Client: My target is an MmcQ/YjbR family DNA-binding protein from an unclassified Salinibacterium: MLAPALETVLDDLPGAQPSYPFGPGTRVYKVGGRIFALCSDRGTSISLKCDPIESEGLRRAFPGITPGYHLNKQHWITVALDGNVPEDLVLELTASSYRLVFNALTRAQRAWVLANPHD

My starting nanobody is: EVQLVESGGGLVQTGDSLRLSCAASGSTSSIRSSAWFRQAPGKQRELVARVGLAGLELYADFAKVRFTISRDTAKQTVYLQMSSLRPEDTAVYYCAVKVGSDYYWGQGTQVTVSS

Modelled complex:
């Protein structure tokens, strides 16, 4: 179960859609059909897209941040949700992951997401 | 309940800058996100920019380079800094905030850009 603040941020992101394409153990959030967050079954970790240079710095600073478990390790991190990574940082990284994925969408996809922010 | 008042609109020339303000009052601690929309005559209302809970700023493609949304939480005010204005930016600009699943809208402020 995710912390309330993190659930609220995920719910606020335009066009963000949760699903379980790998079964009930992993909740996947997509925007424009592209994954931006994967949450572990019990809400104990979240995997997020991250700039490779920022990823390196984060992993050095926080033992709770590791290379992405199921994804391209250069562009994804996994963040432990055990309280050792500050909550504000988790929220910032979640928003940053969304922005990276949103900005990589096509112009038509971005326009569609912004026109339908609550579907 | 939240009330919104937009200000800062007016008549300007091509190339000018304007800053729009949206002051919020009432139950402002419940605001999740703030946004600017615009509606030109005969057109559908369209999103210009929004800023969300984690400070995430998103822009429509036409606004991405020339407009900046910002938020001053101490003043409960959201801004839209518009630069390099063009005649096609002429519209009524509306402030909107999201509280839970509900939207609250301002009355709008007119921006007119002459050539």
């Amino acid at each position: 179960m995710l912390a309330p603040a993190l659930e609220t941020v995920l719910d606020d992101l335009p066009g963000a859609q949760p699903s379980y394409p790998f079964g009930p153990g992993t909740r996947v959030y997509k925007v424009g059909g592209r994954i931006f967050a994967l949450c572990s079954d019990r809400g104990t970790s979240i995997s997020l897209k991250c700039d490779p240079i920022e990823s390196e710095g984060l992993r050095r600073a926080f033992p709770g941040i590791t290379p992405g478990y199921h994804l391209n390790k250069q562009h994804w991190i996994t963040v432990a949700l055990d309280g050792n990574v500050p909550e504000d940082l988790v929220l910032e990284l979640t928003a940053s992951s969304y922005r990276l994925v949103f900005n990589a969408l096509t112009r038509a996809q971005r326009a569609w997401v912004l026109a339908n922010p609550h579907d | 309940e939240v009330q919104l008042v937009e200000s800062g609109g007016g008549l300007v020339q091509t190339g000018d800058s304007l800053r729009l303000s949206c002051a919020a009052s009432g139950s402002t601690s419940s605001i999740r996100s703030s946004a600017w929309f615009r509606q030109a005559p005969g057109k559908q209302r369209e999103l210009v920019a929004r800023v969300g809970l984690a400070g995430l700023e998103l822009y429509a493609d036409f606004a991405k380079v020339r407009f900046t949304i910002s938020r001053d939480t101490a003043k409960q005010t959201v801004y839209l800094q518009m630069s390099s204005l063009r005649p096609e930016d002429t519209a009524v600009y509306y402030c909107a905030v999201k509280v839970g699943s509900d939207y609250y809208w301002g009355q709008g402020t007119q921006v007119t850009v002459s050539s």

Consultant: Every structure and binding outcome here is a computed prediction, and none is a measurement.

Client: Numbering each chain sequentially, is the nanobody mutant L53→G/E57→D an upgrade or a downgrade for binding?

Consultant: A large predicted downgrade, so the start remains the running best. In the binder's CDR2, L53 rests against target T8, V9 and D12, while E57 only grazes target R99. The mutant cannot be placed reliably on the target. Losing leucine's nonpolar surface is a plausible cause, though the two edits are not separated.

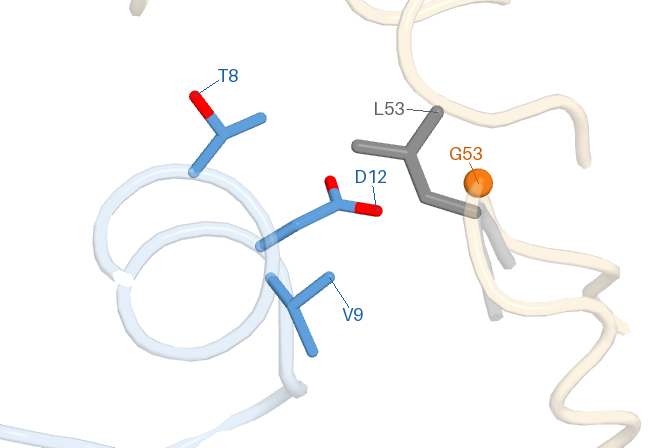
L53→G beside target T8, V9 and D12, with the old side chain gray, the new one orange and target residues blue. In every panel, a dashed line is a polar contact in that particular model; only those that persist from model to model count as bonds in the text.

Client: Is S33→H/L53→T/L56→M/L58→W a poorer binder than the running best?

Consultant: Yes, it is predicted to be poorer. Besides shortening L53, it replaces two more binder leucines: L56, against target A95, Y98 and R99, and L58, against target P14, Y98, F102 and L114. Binder S33, in CDR1, only skims target D12. The mutant's placement is uncertain; reshaping so much hydrophobic surface may spoil the fit, but no single edit can be blamed.

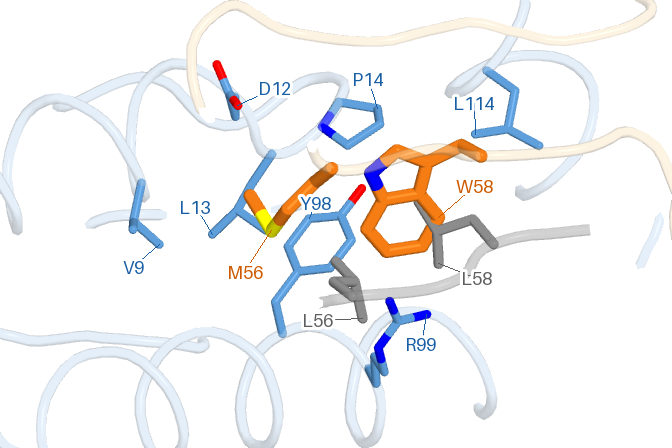
L58→W and L56→M with target V9, D12, L13, P14, Y98, R99 and L114.

Client: Is L53→R worth synthesizing if my goal is tighter binding?

Consultant: No, it is expected to bind far worse, and no dependable complex emerges. Arginine might seem a good partner for target D12, but the leucine also covers target T8 and V9, which probably suit a compact nonpolar group better than a long, charged one.

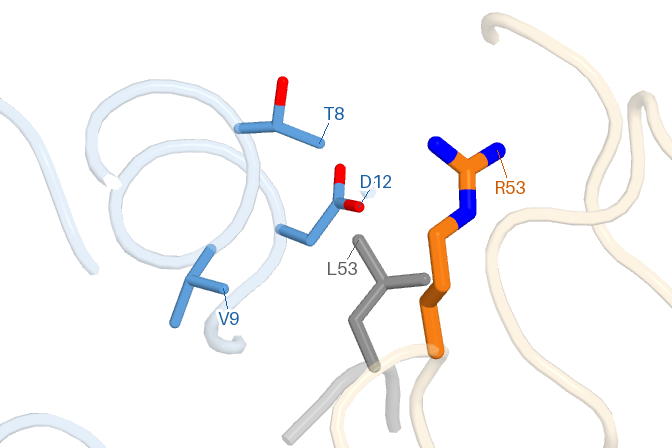
L53→R beside target T8, V9 and D12.

Client: Is Y103→A an upgrade or a downgrade?

Consultant: Neither; a predicted sideways move, and it is not kept. Binder Y103, in CDR3, leans on target H118 and hydrogen-bonds to it. Alanine keeps no lasting contact, suggesting that those interactions contribute little.

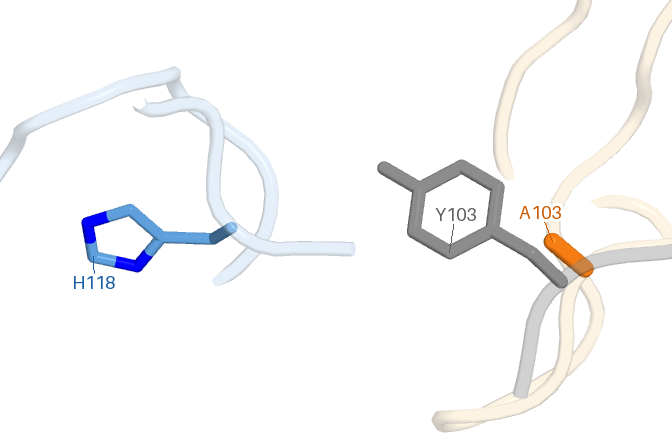
Y103→A beside target H118.

Client: Is Y103→W a poorer binder than the running best?

Consultant: No, it is predicted to bind better and becomes the running best. Tryptophan loses the hydrogen bond and merely brushes target H118, so its own contacts don't explain the gain. Elsewhere, binder S33 acquires a hydrogen bond to target D12, which may help.

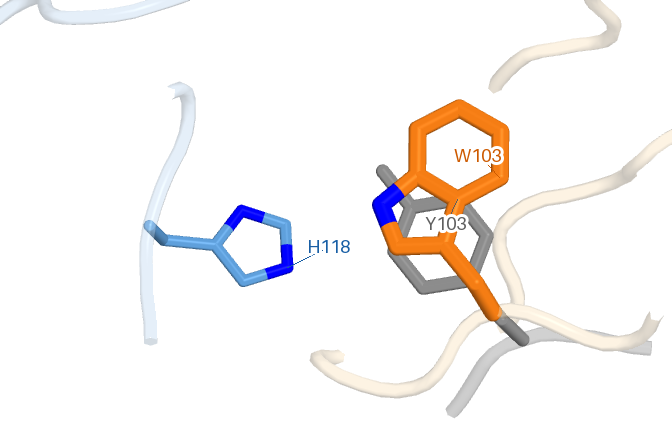
Y103→W beside target H118.

Client: Is K98→R worth synthesizing?

Consultant: Yes, likely worth it: predicted binding improves, and the edit carries forward. The CDR3 lysine forms a salt bridge with target D12. Arginine keeps that and adds a hydrogen bond to the backbone of target D11, probably because its broad guanidinium group can serve both partners at once.

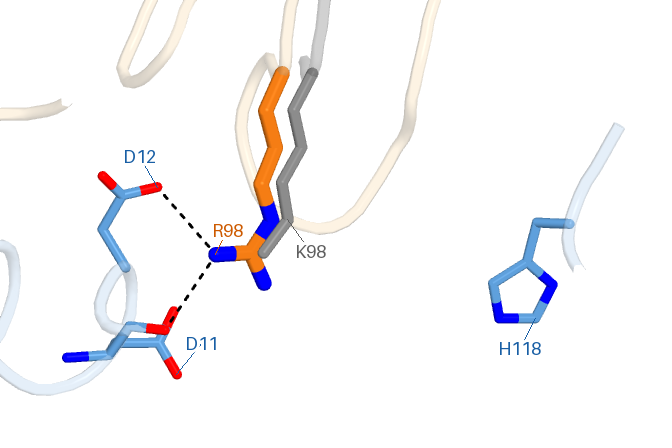
K98→R with target D11, D12 and H118.

Client: For binding, is L56→P an upgrade or a downgrade?

Consultant: A large downgrade in the predictions, with no trustworthy binding arrangement. Binder L56 lies against the target helix bearing A95, Y98 and R99. Proline has less reach and restricts the backbone, so it may both remove that contact and distort CDR2.

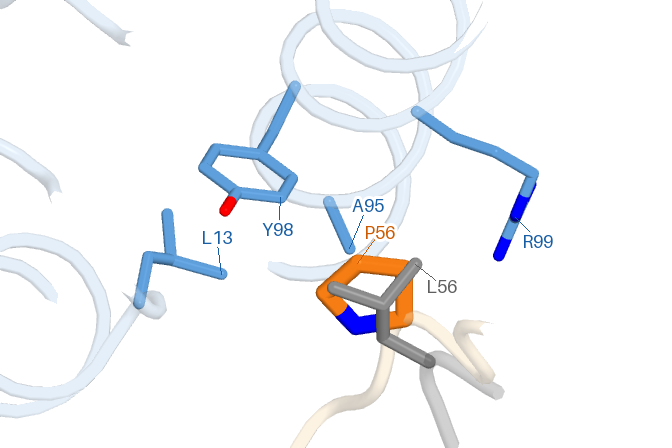
L56→P with target L13, A95, Y98 and R99.

Client: Does S33→G/R50→Q/G52→A/L58→D bind more poorly than the running best?

Consultant: Yes, its computed binding is far poorer, and its position is unresolved. Binder R50 normally touches target P14 and holds target D12 through a salt bridge and a hydrogen bond to its backbone. Binder S33 also bonds to that aspartate, and G52 grazes it. The mutant plausibly weakens this network while putting a charge into L58's hydrophobic site, though each edit's share is unknown.

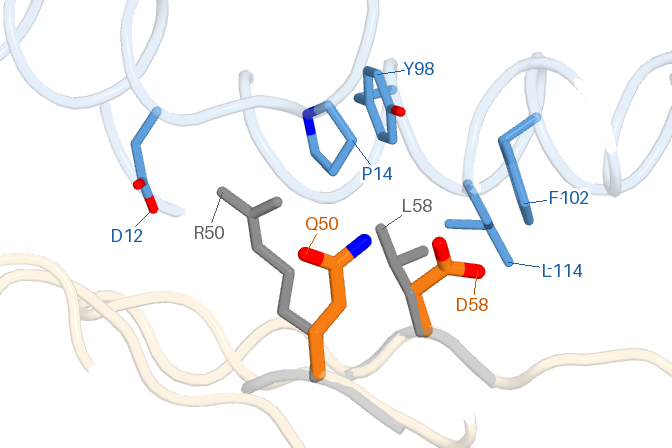
L58→D and R50→Q, laid onto the earlier design's pose, with target D12, P14, Y98, F102 and L114.

Client: Is L58→V/R98→M worth making for tighter binding?

Consultant: No, it is predicted to bind far worse, without a convincing complex. Valine may fall short of the hydrophobic patch around target F102, and methionine cannot reproduce arginine's bonds to target D11 and D12. Either loss, or both, could be responsible.

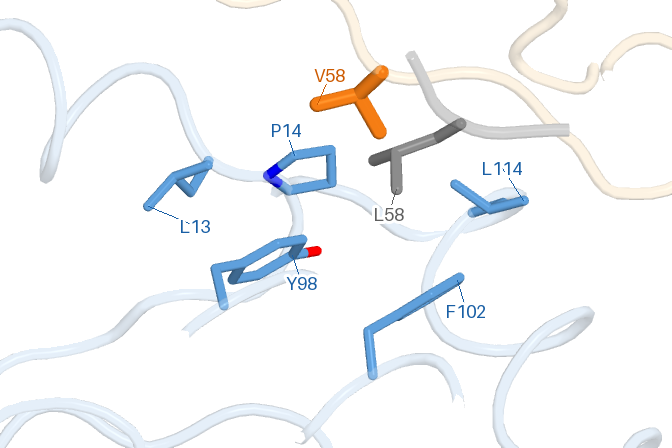
L58→V with target L13, P14, Y98, F102 and L114.

Client: Is R50→M an upgrade or a downgrade?

Consultant: A predicted downgrade. Methionine still lies against target P14 but loses both polar links to target D12, which likely explains the drop. Binder D61 also leaves target R107. New contacts, from binder R32 to target D12 and binder R98 to target H118, apparently don't compensate.

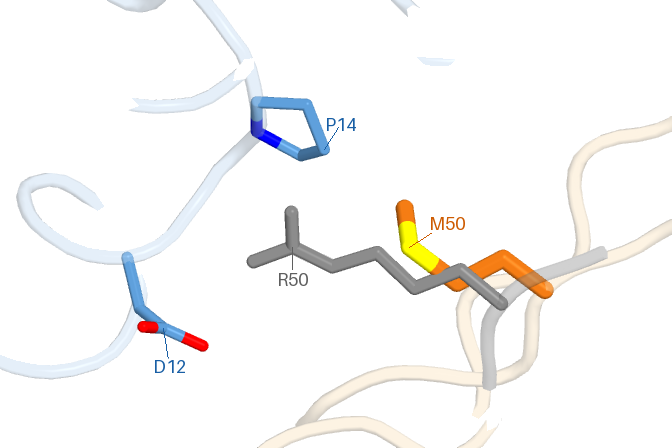
R50→M beside target D12 and P14.

Client: Is R98→G a poorer binder than the running best?

Consultant: Yes, far poorer as modelled, with no reliable placement. Glycine removes the side chain that bonds to target D11 and D12. Because this edit stands alone, it points to binder R98 as an anchor, although extra loop flexibility could also hurt.

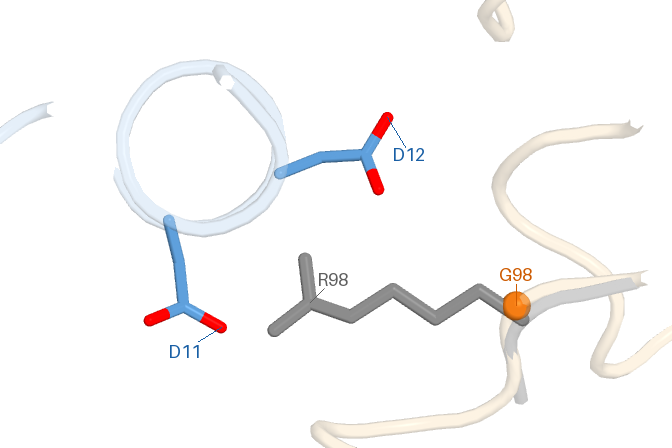
R98→G, laid onto the earlier design's pose, with target D11 and D12.

Client: Is R32→G/S34→M/L58→F/S101→R worth synthesizing?

Consultant: Yes, it is expected to bind better, and all four edits join the running best. Binder F58 keeps leucine's partners and also reaches target R99; a flat ring plausibly suits this partly aromatic patch. Binder R101 forms a salt bridge with target D11, where serine had no lasting contact. Binder G32 gives up arginine's contact with target T8 and only skims D12, while binder position 34 stays unengaged.

The backbone of binder S33 also gains a hydrogen bond to target D12. Against that, binder R50 and D61 lose salt bridges to target D12 and R110 respectively, and binder L56 leaves target Y98. The credit belongs to the set.

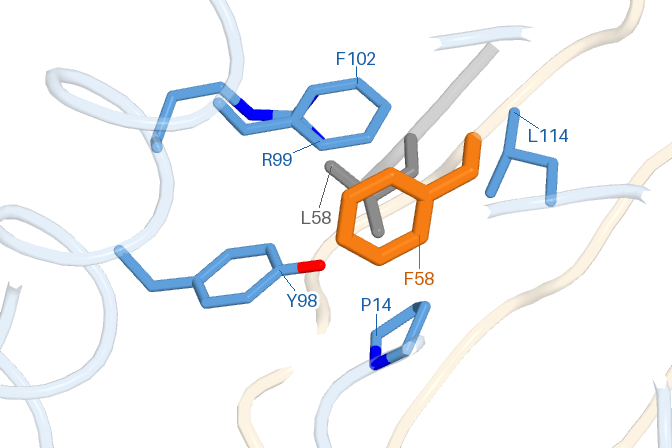
L58→F with target P14, Y98, R99, F102 and L114.

Client: Is G32→I/S33→T/L56→V/R98→K an upgrade or a downgrade?

Consultant: A large computed downgrade, leaving the binding geometry uncertain. Binder positions 32, 33 and 98 all border target D12, so added bulk and the return to lysine may disturb the bonding there. Valine may also reach target A95 and R99 less well.

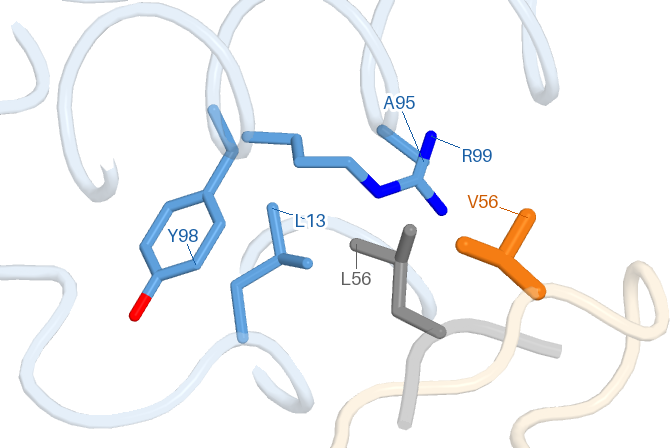
L56→V with target L13, A95, Y98 and R99.

Client: Is R50→D a poorer binder than the running best?

Consultant: Yes, it is predicted to be far poorer, with no credible fit. In the running best, R50 touches target P14 and bonds to the backbone of target D12. Aspartate is shorter, cannot donate that hydrogen bond and probably repels the target's acidic side chain.

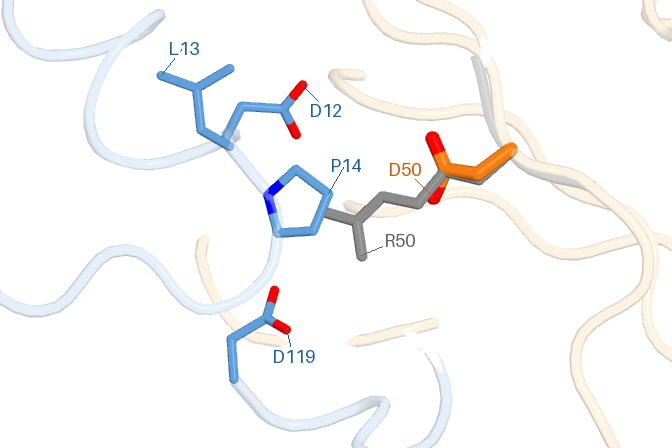
R50→D, laid onto the earlier design's pose, with target D12, L13, P14 and D119.

Client: Is G52→V/E57→T worth making?

Consultant: Yes, likely so: modelled binding improves, making this the running best. Binder G52 hardly reaches target D12, whereas valine settles against target P14, and binder R50 regains its salt bridge with target D12. Binder position 57 loses its backbone hydrogen bond to target R99. Valine filling spare space is a reasonable explanation, but neither edit appears alone.

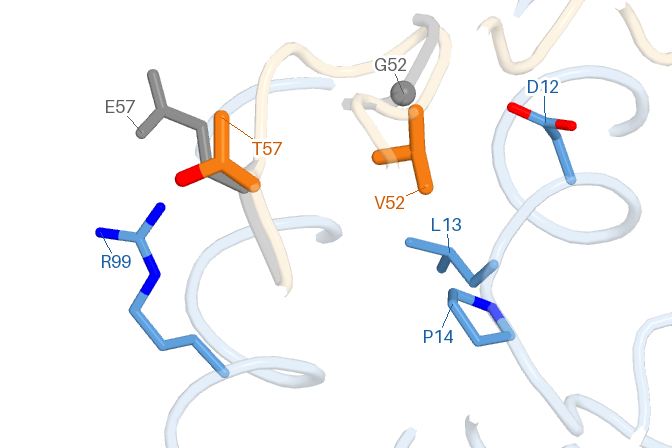
G52→V/E57→T with target D12, L13, P14 and R99.

Client: Is G32→K/R98→K an upgrade or a downgrade?

Consultant: A large predicted downgrade. Binder K32 gains contact with target T8 and D12, but binder K98 only brushes target D11 and D12, losing arginine's bonds. Binder L53 also slips off target D12. The added contact may come at the expense of better-placed bonds, though either edit could drive that.

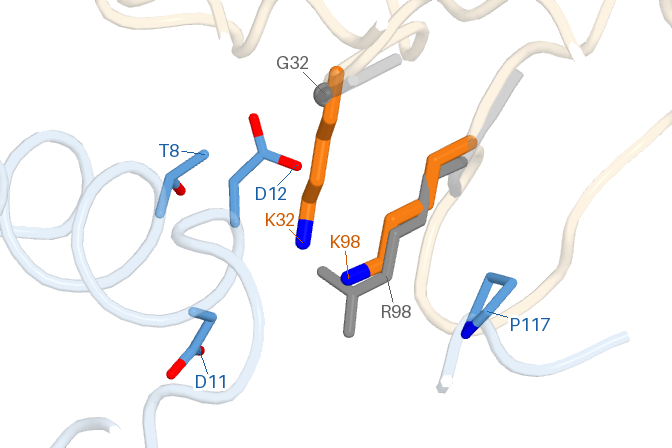
G32→K/R98→K with target T8, D11, D12 and P117.

Client: Is S30→G a poorer binder than the running best?

Consultant: No, it is predicted to be equivalent and is not kept. Neither serine nor glycine at this CDR1 position consistently meets the target.

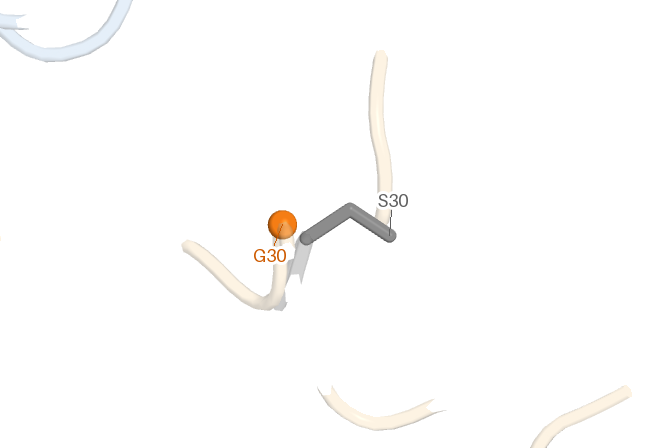
S30→G, with no target residue close enough to draw.

Client: Is S30→G/D102→T worth synthesizing?

Consultant: Probably not; predicted binding looks unchanged, so the running best stays. Both binder positions lack persistent target contacts before and after.

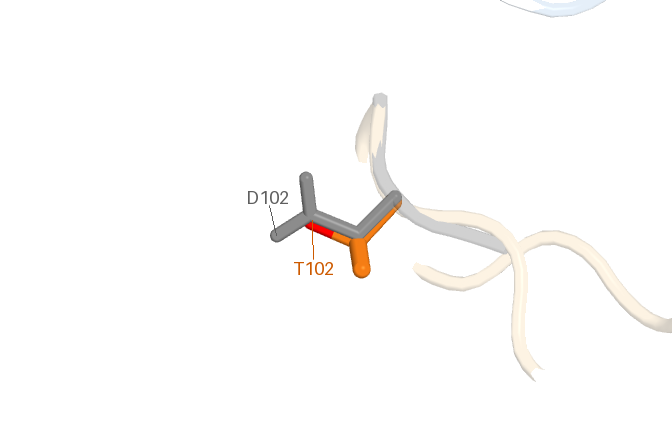
The D102→T edit of this pair, with no target residue close enough to draw.

Client: Is D102→T alone an upgrade or a downgrade?

Consultant: Neither; a sideways move in the predictions, and it is not adopted. This CDR3 position engages the target with neither side chain, so its charge seems to matter little.

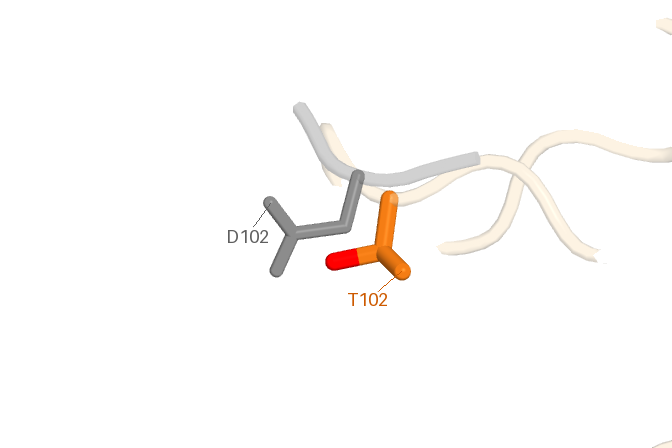
D102→T, with no target residue near enough to show.

Client: Which design is best overall?

Consultant: The one carrying R32→G/S34→M/G52→V/E57→T/L58→F/K98→R/S101→R/Y103→W. It is predicted to bind far better than the start, with a confidently modelled interface: EVQLVESGGGLVQTGDSLRLSCAASGSTSSIGSMAWFRQAPGKQRELVARVVLAGLTFYADFAKVRFTISRDTAKQTVYLQMSSLRPEDTAVYYCAVRVGRDWYWGQGTQVTVSS

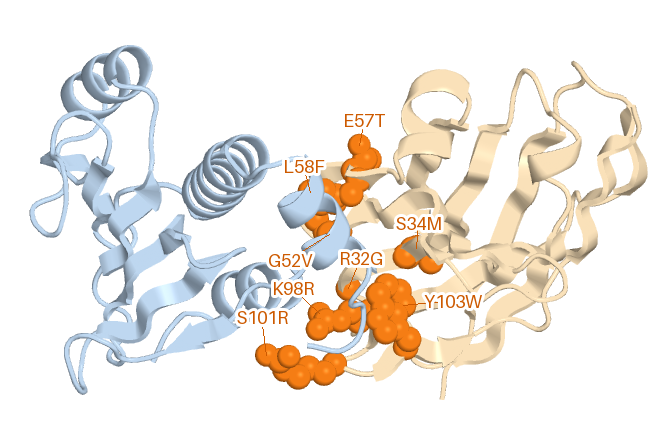
The final complex, with the target pale blue, the binder pale orange and side chains that differ from the start as orange spheres.

Client: What does this target want from a binder?

Consultant: The predictions favor hydrogen-bond donors and positive charge around target D12. Binder S33, R50 and R98 supply them, helped by the backbone of L53, and R98 also holds the backbone of target D11.

They also favor fitted hydrophobic side chains in CDR2: V52 against target P14, L53 against target T8 and D12, L56 against target A95 and R99, and F58 against target P14, Y98, F102 and L114. Support for V52 and F58 comes only from combined edits. Framework L47 adds contact with target L114, and tryptophan is preferred at binder position 103, where it ends up against target P117, bonding to its backbone.

Binder positions 30 and 102 look tolerant, and R101's salt bridge does not persist in the final interface. The predictions argue against removing the arginines at binder positions 50 and 98, putting acid at 50 or proline at 56, and shrinking or charging the hydrophobic residues at 53, 56 and 58.